# Tuning a nanobody against a Bacteroidales nucleotidyl transferase domain protein

The target is a polymerase nucleotidyl transferase domain-containing protein from Bacteroidales, possibly just one domain of it. Every structure and binding outcome here comes from a prediction model, with nothing measured in the lab.

Target sequence: MQMRKDDILISLRALIKQVMPAGTKVFLFGLQARGDVHDESDWDILILLDKEKITSADFDTYAYPLVDLGWQFGEYFSTKLYTFTEWMKRKGTPFFKNVELDAIELELR

Starting nanobody: QVQLVESGGGLVQAGGSLRLSCAASGITSSIKLLGWYRQAPGKERELVAGIEVDDGTTYYADSVKGRFTISRDNAKNTVYLQMNSLKPEDTAVYYCAARVPRREESQYWGQGTQVTVSS

Predicted structure:
């Protein structure tokens, strides 16, 4: 249990380092971030990109590798993509508040 | 428990088109992600395309982007892969795949359908 979660986090952080450009923020939130999980709990991932607008190509570049990694571990990485500007427009929503309370940064320097 | 059954594979000339179908049955309400993998002889399995059940977001491998389209029919629990402008390198066994957030059986695979693209 603990060893498997550690292996998943190591691989996830390594993939983030390989794929994400400088200036990107990547957060784990939800049950996995709180440590309040069962084996089948989803991995909720938020990616904030330093650009003006999300395009379909961004999903292929940034979400696709995480989806593929999830299949390797038998996990579901639920990935949300926003620009910093678009994320800040979500202030006041329940989603924004929940992430602000729970999120753990995943990107490596 | 989810069962996935692929259909639509076959032999096609380069430049041609095929449409793969994958019918999902069983306990399908918990499916989070549907997708297509492929594996050619001597190669590692490649995620071709995926679609998120909740919001319809799609993902494509660079090798198929612009040529393949994944889509889903919620009413029929069916996912499709429209393959246009086929190339010999698209030759592979194509597998339908589903992800569920269940402890014991978190991912499901179909039996595979052969796609062969002749030059």
């Amino acid at each position: 249990m603990q060893m498997r979660k550690d292996d998943i986090l190591i691989s996830l952080r390594a993939l983030i380092k390989q794929v994400m450009p400088a200036g990107t923020k990547v957060f784990l939130f939800g049950l996995q971030a709180r440590g309040d999980v069962h084996d089948e709990s989803d991995w909720d991932i938020l990616i904030l990109l330093d650009k003006e607008k999300i395009t379909s190509a961004d999903f292929d570049t940034y979400a696709y590798p995480l989806v593929d990694l999830g299949w390797q571990f038998g996990e579901y990485f639920s990935t949300k993509l926003y620009t910093f500007t678009e994320w800040m427009k979500r202030k006041g929503t329940p989603f924004f508040k929940n992430v602000e309370l729970d999120a753990i940064e995943l990107e490596l320097r | 428990q989810v069962q996935l059954v692929e259909s639509g594979g076959g032999l096609v000339q380069a430049g041609g088109s095929l449409r793969l179908s994958c019918a999902a049955s069983g306990i399908t309400s918990s499916i989070k992600l549907l997708g297509w993998y492929r594996q050619a002889p001597g190669k590692e399995r490649e995620l071709v395309a995926g679609i998120e059940v909740d919001d319809g977001t799609t993902y494509y491998a660079d090798s198929v982007k612009g040529r393949f389209t994944i889509s889903r029919d919620n009413a029929k629990n069916t996912v499709y892969l429209q393959m246009n402008s086929l190339k010999p390198e698209d030759t592979a066994v194509y597998y339908c795949a589903a992800r569920v957030p269940r402890r014991e059986e978190s991912q499901y695979w179909g039996q595979g359908t052969q796609v062969t693209v002749s030059s």

Residues are numbered sequentially along each chain, without an antibody numbering scheme. The nanobody lies along a target helix and the loop that follows it. Its L33, Y37, A97, R99, Q107 and W109 surround the target's W71, while its L47, Y59 and A61 cover the target's Y64. Binder K32 and E52 meet the target's Y76, and binder R99 and S106 hydrogen-bond to the loop's backbone.

Each candidate adds swaps to the template, the best design so far, and is compared with it.

## 1. Positions 59 and 100

With Y to H at position 59 in CDR2 and V to G at position 100 in CDR3, predicted binding is much weaker. No reliable pose emerges. Binder Y59 rests against the target's F59, A63, Y64 and V67, a water-repelling patch that may suit polar histidine poorly. V100 has no consistent contact, though glycine could loosen its loop. Both swaps are dropped.

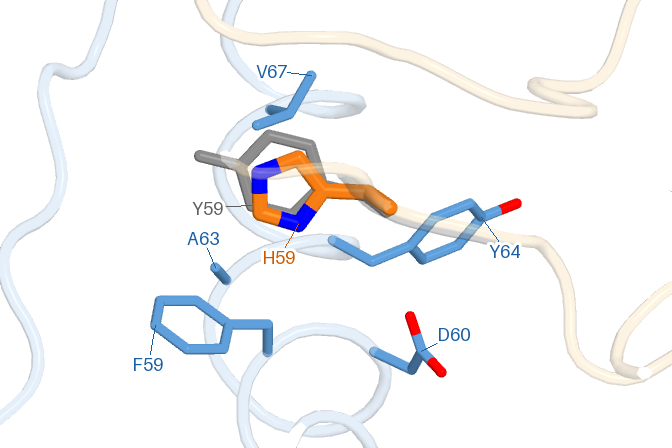
Y to H at position 59, overlaid on the template's pose near target F59, Y64 and V67, with the old side chain gray, the new one orange and target residues blue. Each close-up shows one of several predicted models, with close polar atoms joined by dashes; the text follows the consensus of the predictions, so the two can differ.

## 2. Positions 102 and 106

R to N at position 102 and S to A at position 106, both in CDR3, have a strongly negative predicted effect. The model cannot place this candidate with confidence. Binder R102 only grazes the target's E40, but S106 hydrogen-bonds to the backbone of target G74, and alanine has no hydroxyl to offer. That loss may contribute. The template stays.

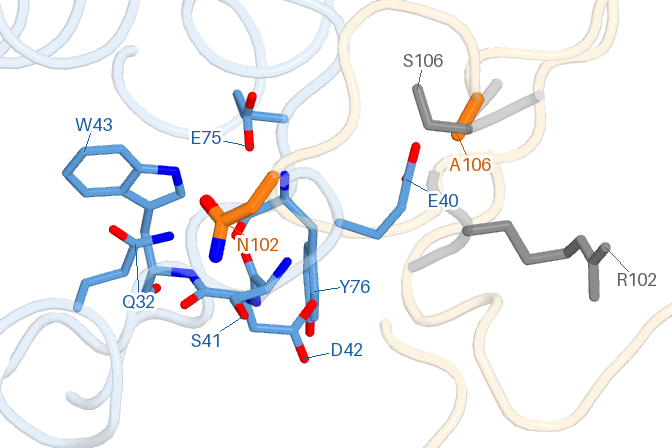
R to N at position 102 and S to A at position 106, overlaid on the template's pose near target E40, D42 and E75.

## 3. Positions 32 and 99

This candidate carries K to L at position 32 in CDR1 and R to N at position 99 in CDR3, and is predicted to bind far more weakly. Its pose is uncertain. Leucine cannot keep binder K32's salt bridge to target D42, and asparagine is probably too short to follow R99 across target W71, G74 and E75. Neither swap is kept.

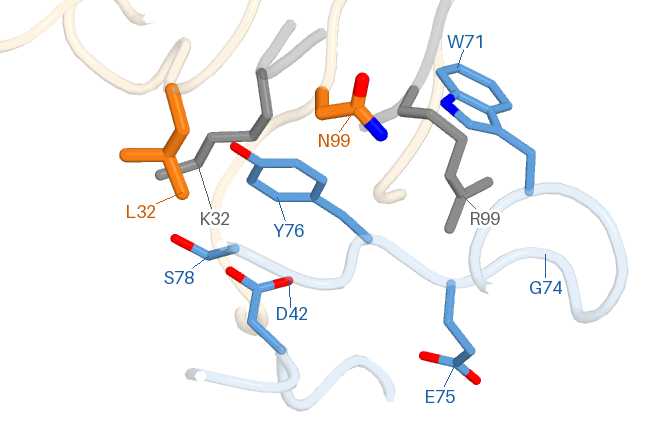
R to N at position 99 and K to L at position 32, with target D42, W71, E75 and Y76.

## 4. Positions 57 and 106

After T to D at position 57 in CDR2 and S to W at position 106, predicted binding is sharply reduced, with no dependable pose. Aspartate would put a charge where binder T57 meets the ring of target F59. Tryptophan would put a rigid bulk where serine bonds to target G74. Either could be responsible, and both are discarded.

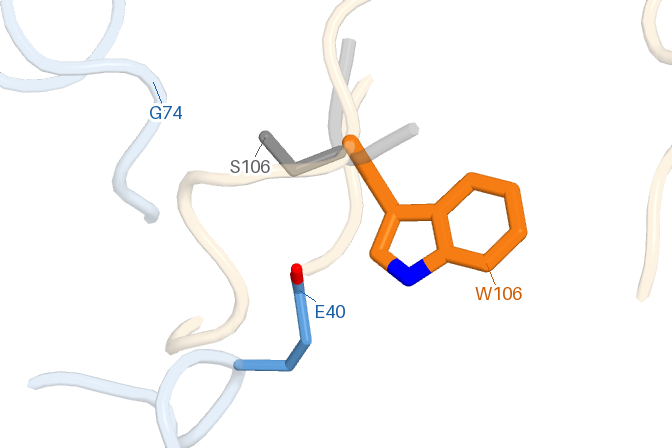
S to W at position 106, overlaid on the template's pose beside target E40 and G74.

## 5. Positions 99 and 102

R to M at position 99 comes with R to L at position 102, and predicted binding is much stronger. Binder M99 gives up arginine's hydrogen bonds to the backbone of target G74 and E75, but still lies against W71, G74 and E75 and now reaches Y76. L102 merely brushes target S41. Elsewhere, binder L47 gains contact with target W71, and binder K32 loses its salt bridge to D42.

A flexible, nonpolar side chain plausibly fits between the target's two aromatic rings better than a charged one, although the swaps cannot be credited separately. Both enter the template.

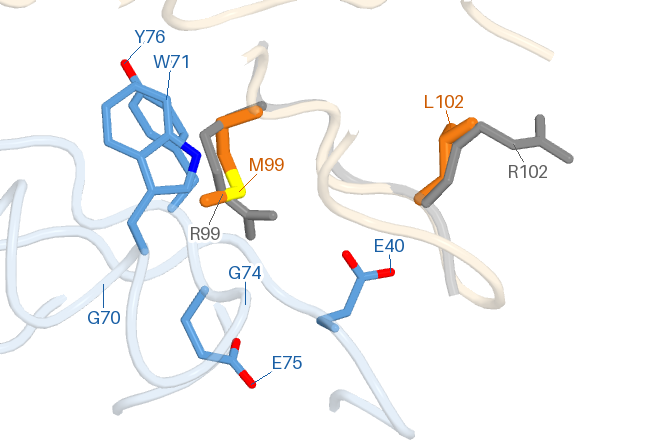
R to M at position 99 and R to L at position 102, with target E40, W71, G74, E75 and Y76.

## 6. Positions 57 and 102

Pairing T to S at position 57 with L to F at position 102 makes predicted binding much weaker. Binder S57 still touches target F59, and F102 now lies against target E40, S41 and D42. Binder Q107 gains a hydrogen bond to target W71, while L47 loses touch with it. Perhaps the phenyl ring is a poor partner for an acidic loop, or serine covers F59 less well. The template is retained.

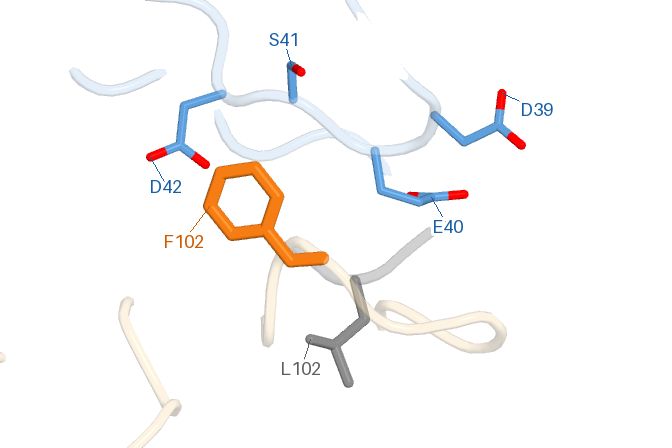
L to F at position 102, beside target D39, E40, S41 and D42.

## 7. Positions 98 and 99

For A to K at position 98 in CDR3 and M to E at position 99, the predicted effect is strongly negative. No convincing complex forms. Binder A98 hardly meets target W71, so the contacts say little about lysine. Glutamate would replace methionine's nonpolar contact with a negative charge beside target E75, a likely repulsion. Both swaps are set aside.

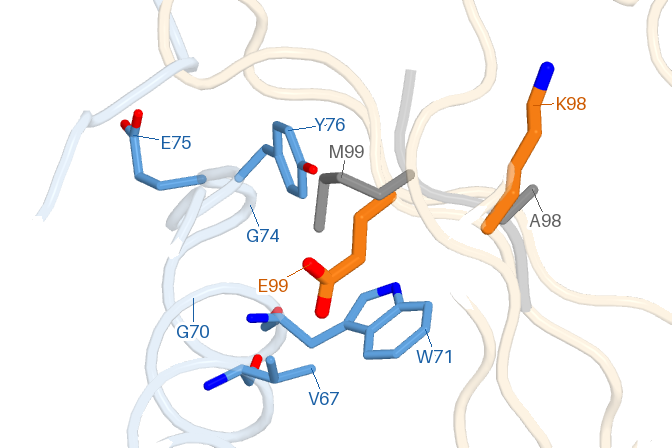
M to E at position 99 and A to K at position 98, overlaid on the template's pose near target W71, E75 and Y76.

## 8. Positions 99 and 100

With M to V at position 99 and V to Y at position 100, the nanobody is predicted to bind far more weakly and has no settled pose. Valine is nonpolar but short, and may not span target W71 to Y76 as methionine does. Binder V100 has no regular partner, so tyrosine's role is unclear. Neither carries forward.

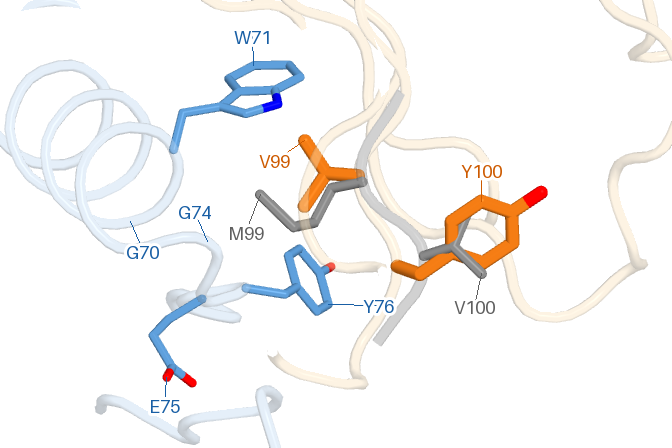
M to V at position 99 and V to Y at position 100, overlaid on the template's pose near target W71, G74 and Y76.

## 9. Positions 58 and 107

Predicted binding is reduced by T to S at position 58 in CDR2 together with Q to M at position 107 in CDR3. Both residues at binder position 58 only skim target F59 and D60. Binder M107 sits against target W71 and G74 but lacks glutamine's hydrogen bond to the W71 backbone, which seems the likelier cost. The template stands.

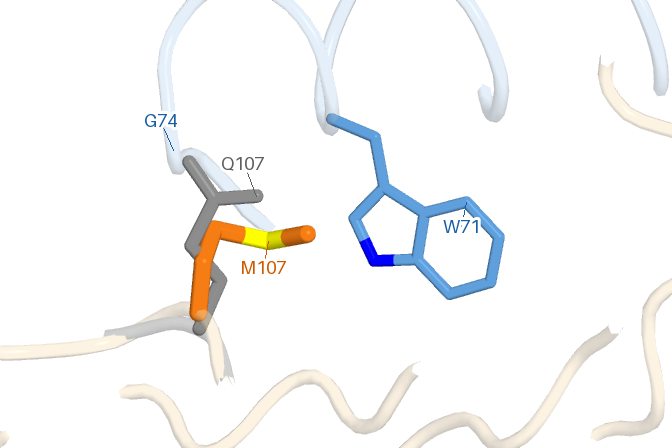
Q to M at position 107, with target W71 and G74.

## 10. Positions 33 and 57

L to Q at position 33 in CDR1 and T to I at position 57 give a candidate predicted to bind more tightly. Binder L33 simply rested against target W71 and Y76, whereas Q33 hydrogen-bonds to W71 and keeps the Y76 contact. Binder I57 stays on target F59, offering a fully nonpolar side chain.

Binder L47, E52 and Y59 lose packing against target W71, Y76 and F59, respectively. The new bond, a better match to F59, or both may outweigh this. The pair joins the template.

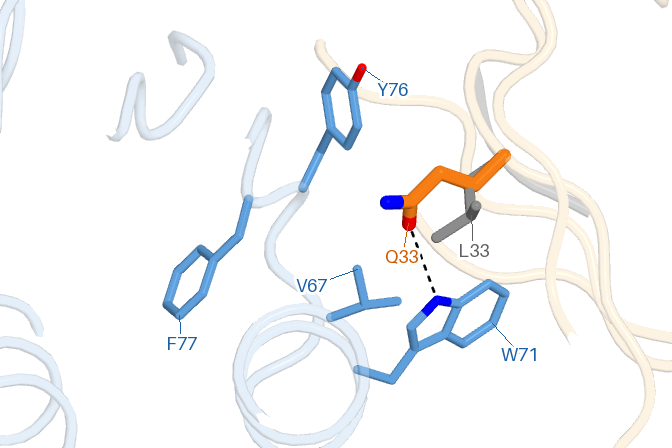
L to Q at position 33, with target V67, W71, Y76 and F77.

## 11. Positions 97 and 107

A to R at position 97 in CDR3, plus Q to E at position 107, leaves predicted binding greatly reduced. Binder R97 keeps alanine's contact with target W71 and bonds to its backbone, and Q33 gains packing on W71. However, binder E107 loses glutamine's backbone bond and nearly lets go of W71 and G74, while binder W109 leaves W71. Arginine may crowd this pocket, and glutamate cannot donate a hydrogen bond. Both are dropped.

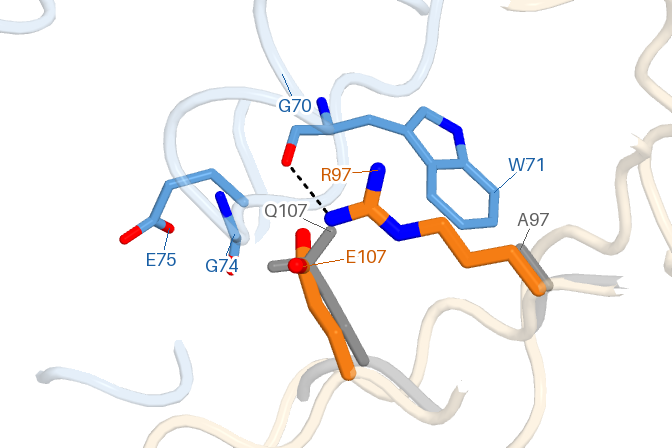
Q to E at position 107 and A to R at position 97, with target W71, G74 and E75.

## 12. Positions 99 and 107

The predicted effect of M to K at position 99 and Q to I at position 107 is heavily negative, and the pose is unreliable. Lysine has methionine's reach but brings a charge back between target W71 and Y76. Isoleucine cannot reproduce glutamine's side-chain bonding at the W71 backbone. Either may matter, and the template keeps M99 and Q107.

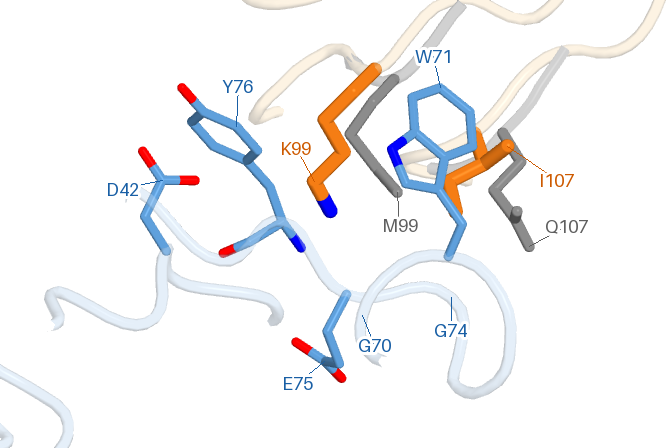
M to K at position 99 and Q to I at position 107, with target W71, G74, E75 and Y76.

## 13. Positions 52 and 59

With E to K at position 52 in CDR2 and Y to W at position 59, predicted binding is far weaker. The model finds no trustworthy placement. Binder E52 hydrogen-bonds to target Y76, and lysine cannot take over as an acceptor. Tryptophan may be too broad for tyrosine's place against target Y64 and V67. Neither is adopted.

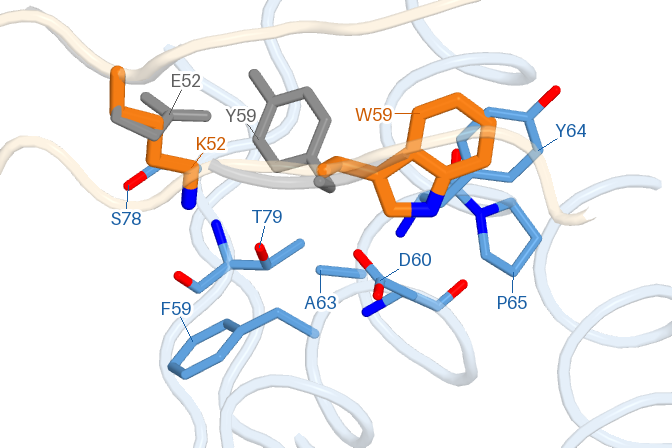
Y to W at position 59 and E to K at position 52, overlaid on the template's pose near target F59, A63 and Y64.

## 14. Positions 102 and 106

Combining L to K at position 102 with S to P at position 106 sharply reduces predicted binding and leaves the pose in doubt. Binder L102 only brushes target E40, whose charge should suit lysine. Proline is therefore the more natural suspect, since it cannot donate serine's bond to target G74 and may bend CDR3. Both swaps are left behind.

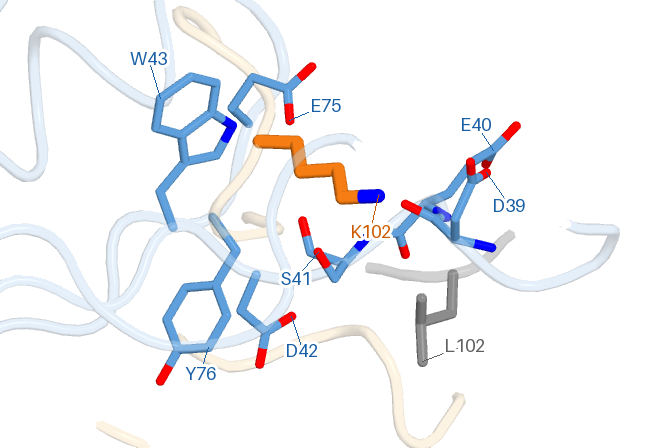
L to K at position 102, overlaid on the template's pose near target D39, E40 and D42.

## 15. Positions 34 and 106

After L to N at position 34 in CDR1 and S to R at position 106, predicted binding is essentially unchanged. Binder position 34 stays clear of the target. R106 trades serine's bond to target G74 for one to the D39 backbone and a salt bridge with E75. Binder E52 regains packing on target Y76, and binder Y59 on target F59 and A63. The new contacts may offset the lost bond, which appears replaceable. The template remains.

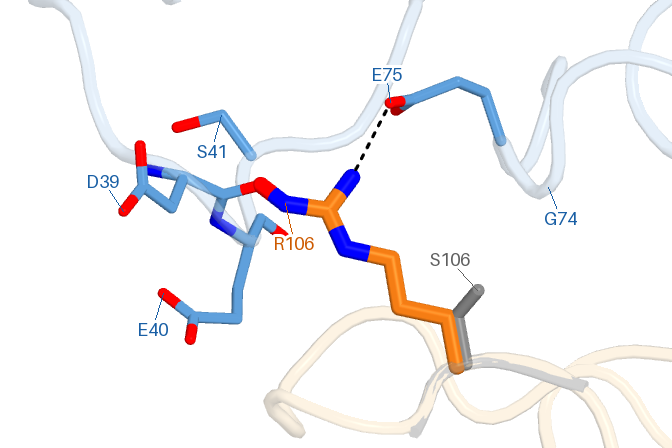
S to R at position 106, with target D39, E40, G74 and E75.

## 16. Positions 32 and 57

A candidate with K to F at position 32 and I to K at position 57 is predicted to bind much more weakly. It has no clear pose. A rigid ring may not fit where binder K32 bends against target Y76, and lysine brings a charge to isoleucine's nonpolar contact with target F59. Neither is retained.

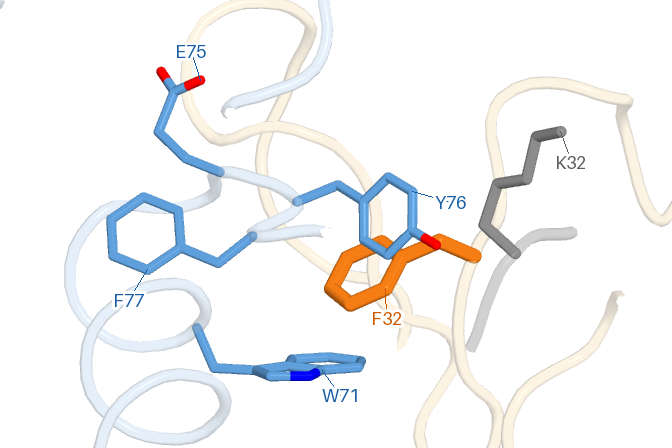
K to F at position 32, overlaid on the template's pose near target W71, Y76 and F77.

## 17. Positions 33 and 104

Q to F at position 33 and E to K at position 104 in CDR3 have a large negative predicted effect. Binder F33 touches target V67 and Y76 but loses the hydrogen bond to W71. K104 grazes target E40, where glutamate had no lasting contact. Binder Y59 picks up target F59 and A63, and P101 picks up D42. The extra packing apparently cannot replace the bond, though K104 may share responsibility. The template holds.

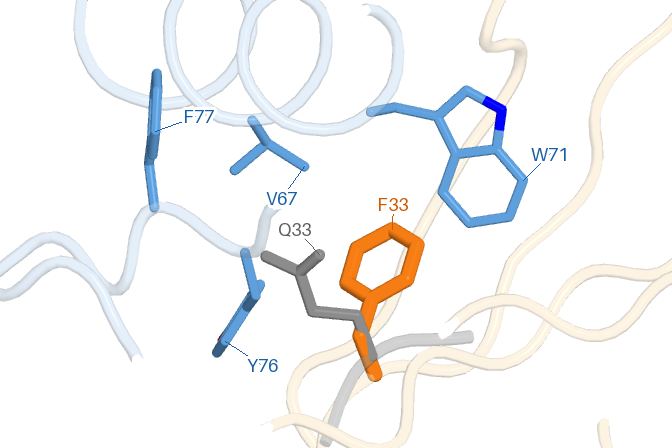
Q to F at position 33, with target V67, W71, Y76 and F77.

## 18. Positions 97 and 106

Predicted binding is far weaker with A to F at position 97 and S to P at position 106, and no firm pose appears. Binder A97 already touches target W71, probably leaving little room for a ring. Proline again removes the donor to target G74, so crowding cannot be singled out. Both are discarded.

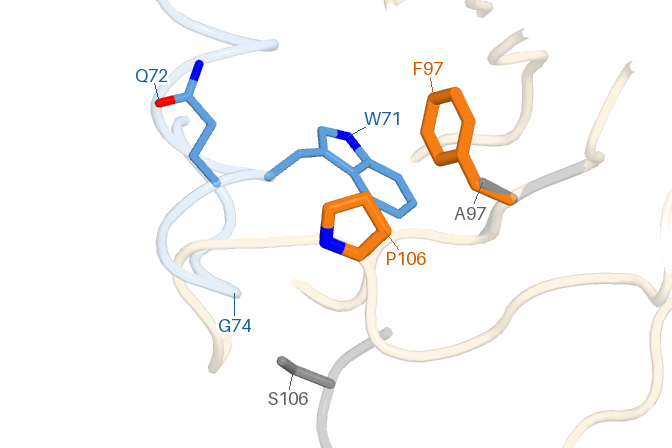
A to F at position 97 and S to P at position 106, overlaid on the template's pose near target W71, Q72 and G74.

## 19. Positions 59 and 98

Y to V at position 59 and A to V at position 98 leave predicted binding about the same. Binder V59 keeps target Y64 and exchanges V67 for F59 and A63, while binder L47 takes up V67. V98, like alanine, scarcely reaches target W71. This patch seems to accept a compact nonpolar residue in place of tyrosine. The template is unchanged.

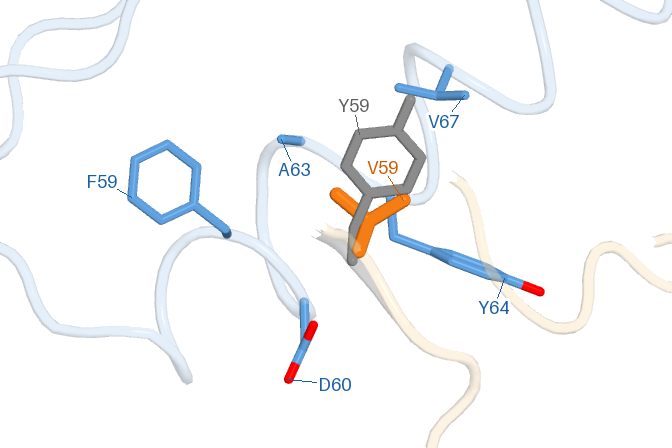
Y to V at position 59, with target F59, A63, Y64 and V67.

## The resulting design

The best design is candidate 10, carrying Q33, I57, M99 and L102. It is predicted to bind much more tightly than the starting nanobody, with a confidently modelled interface.

Final nanobody: QVQLVESGGGLVQAGGSLRLSCAASGITSSIKQLGWYRQAPGKERELVAGIEVDDGITYYADSVKGRFTISRDNAKNTVYLQMNSLKPEDTAVYYCAAMVPLREESQYWGQGTQVTVSS

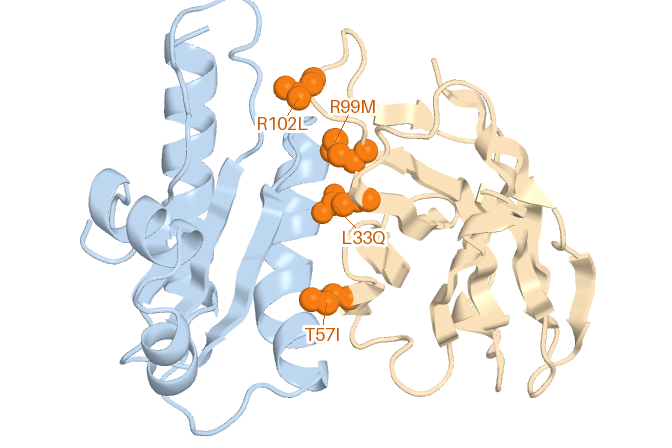
The whole final complex, with the target pale blue, the binder pale orange and side chains that differ from the start as orange spheres.

## What the predictions favor

All swaps came in pairs, so these preferences are inferences.

The target's W71 is the centre of the site. The predictions favor surrounding it with a long, flexible, uncharged side chain at binder position 99, a small one at 97, and hydrogen-bonding glutamines at 33 and 107, alongside framework Y37 and W109. Binder K32, Q33, M99 and P101 cover the neighbouring target Y76, while E52 bonds to it.

Along the helix, the target's F59 and Y64 appear to suit nonpolar partners: isoleucine at binder position 57, and tyrosine or valine at 59. Binder Y37, L47 and Y60, never varied, add hydrogen bonds to target D68, Y64 and D60. By the target's acidic loops, the predictions favor leucine at binder position 102 and a hydrogen-bond donor at 106, either serine or arginine.

They argue against charge at binder positions 57 and 99, short side chains at 99, bulk at 97, phenylalanine at 32, 33 or 102, histidine or tryptophan at 59, and proline or tryptophan at 106. Although the site is acidic, adding positive charge never improves predicted binding in these candidates.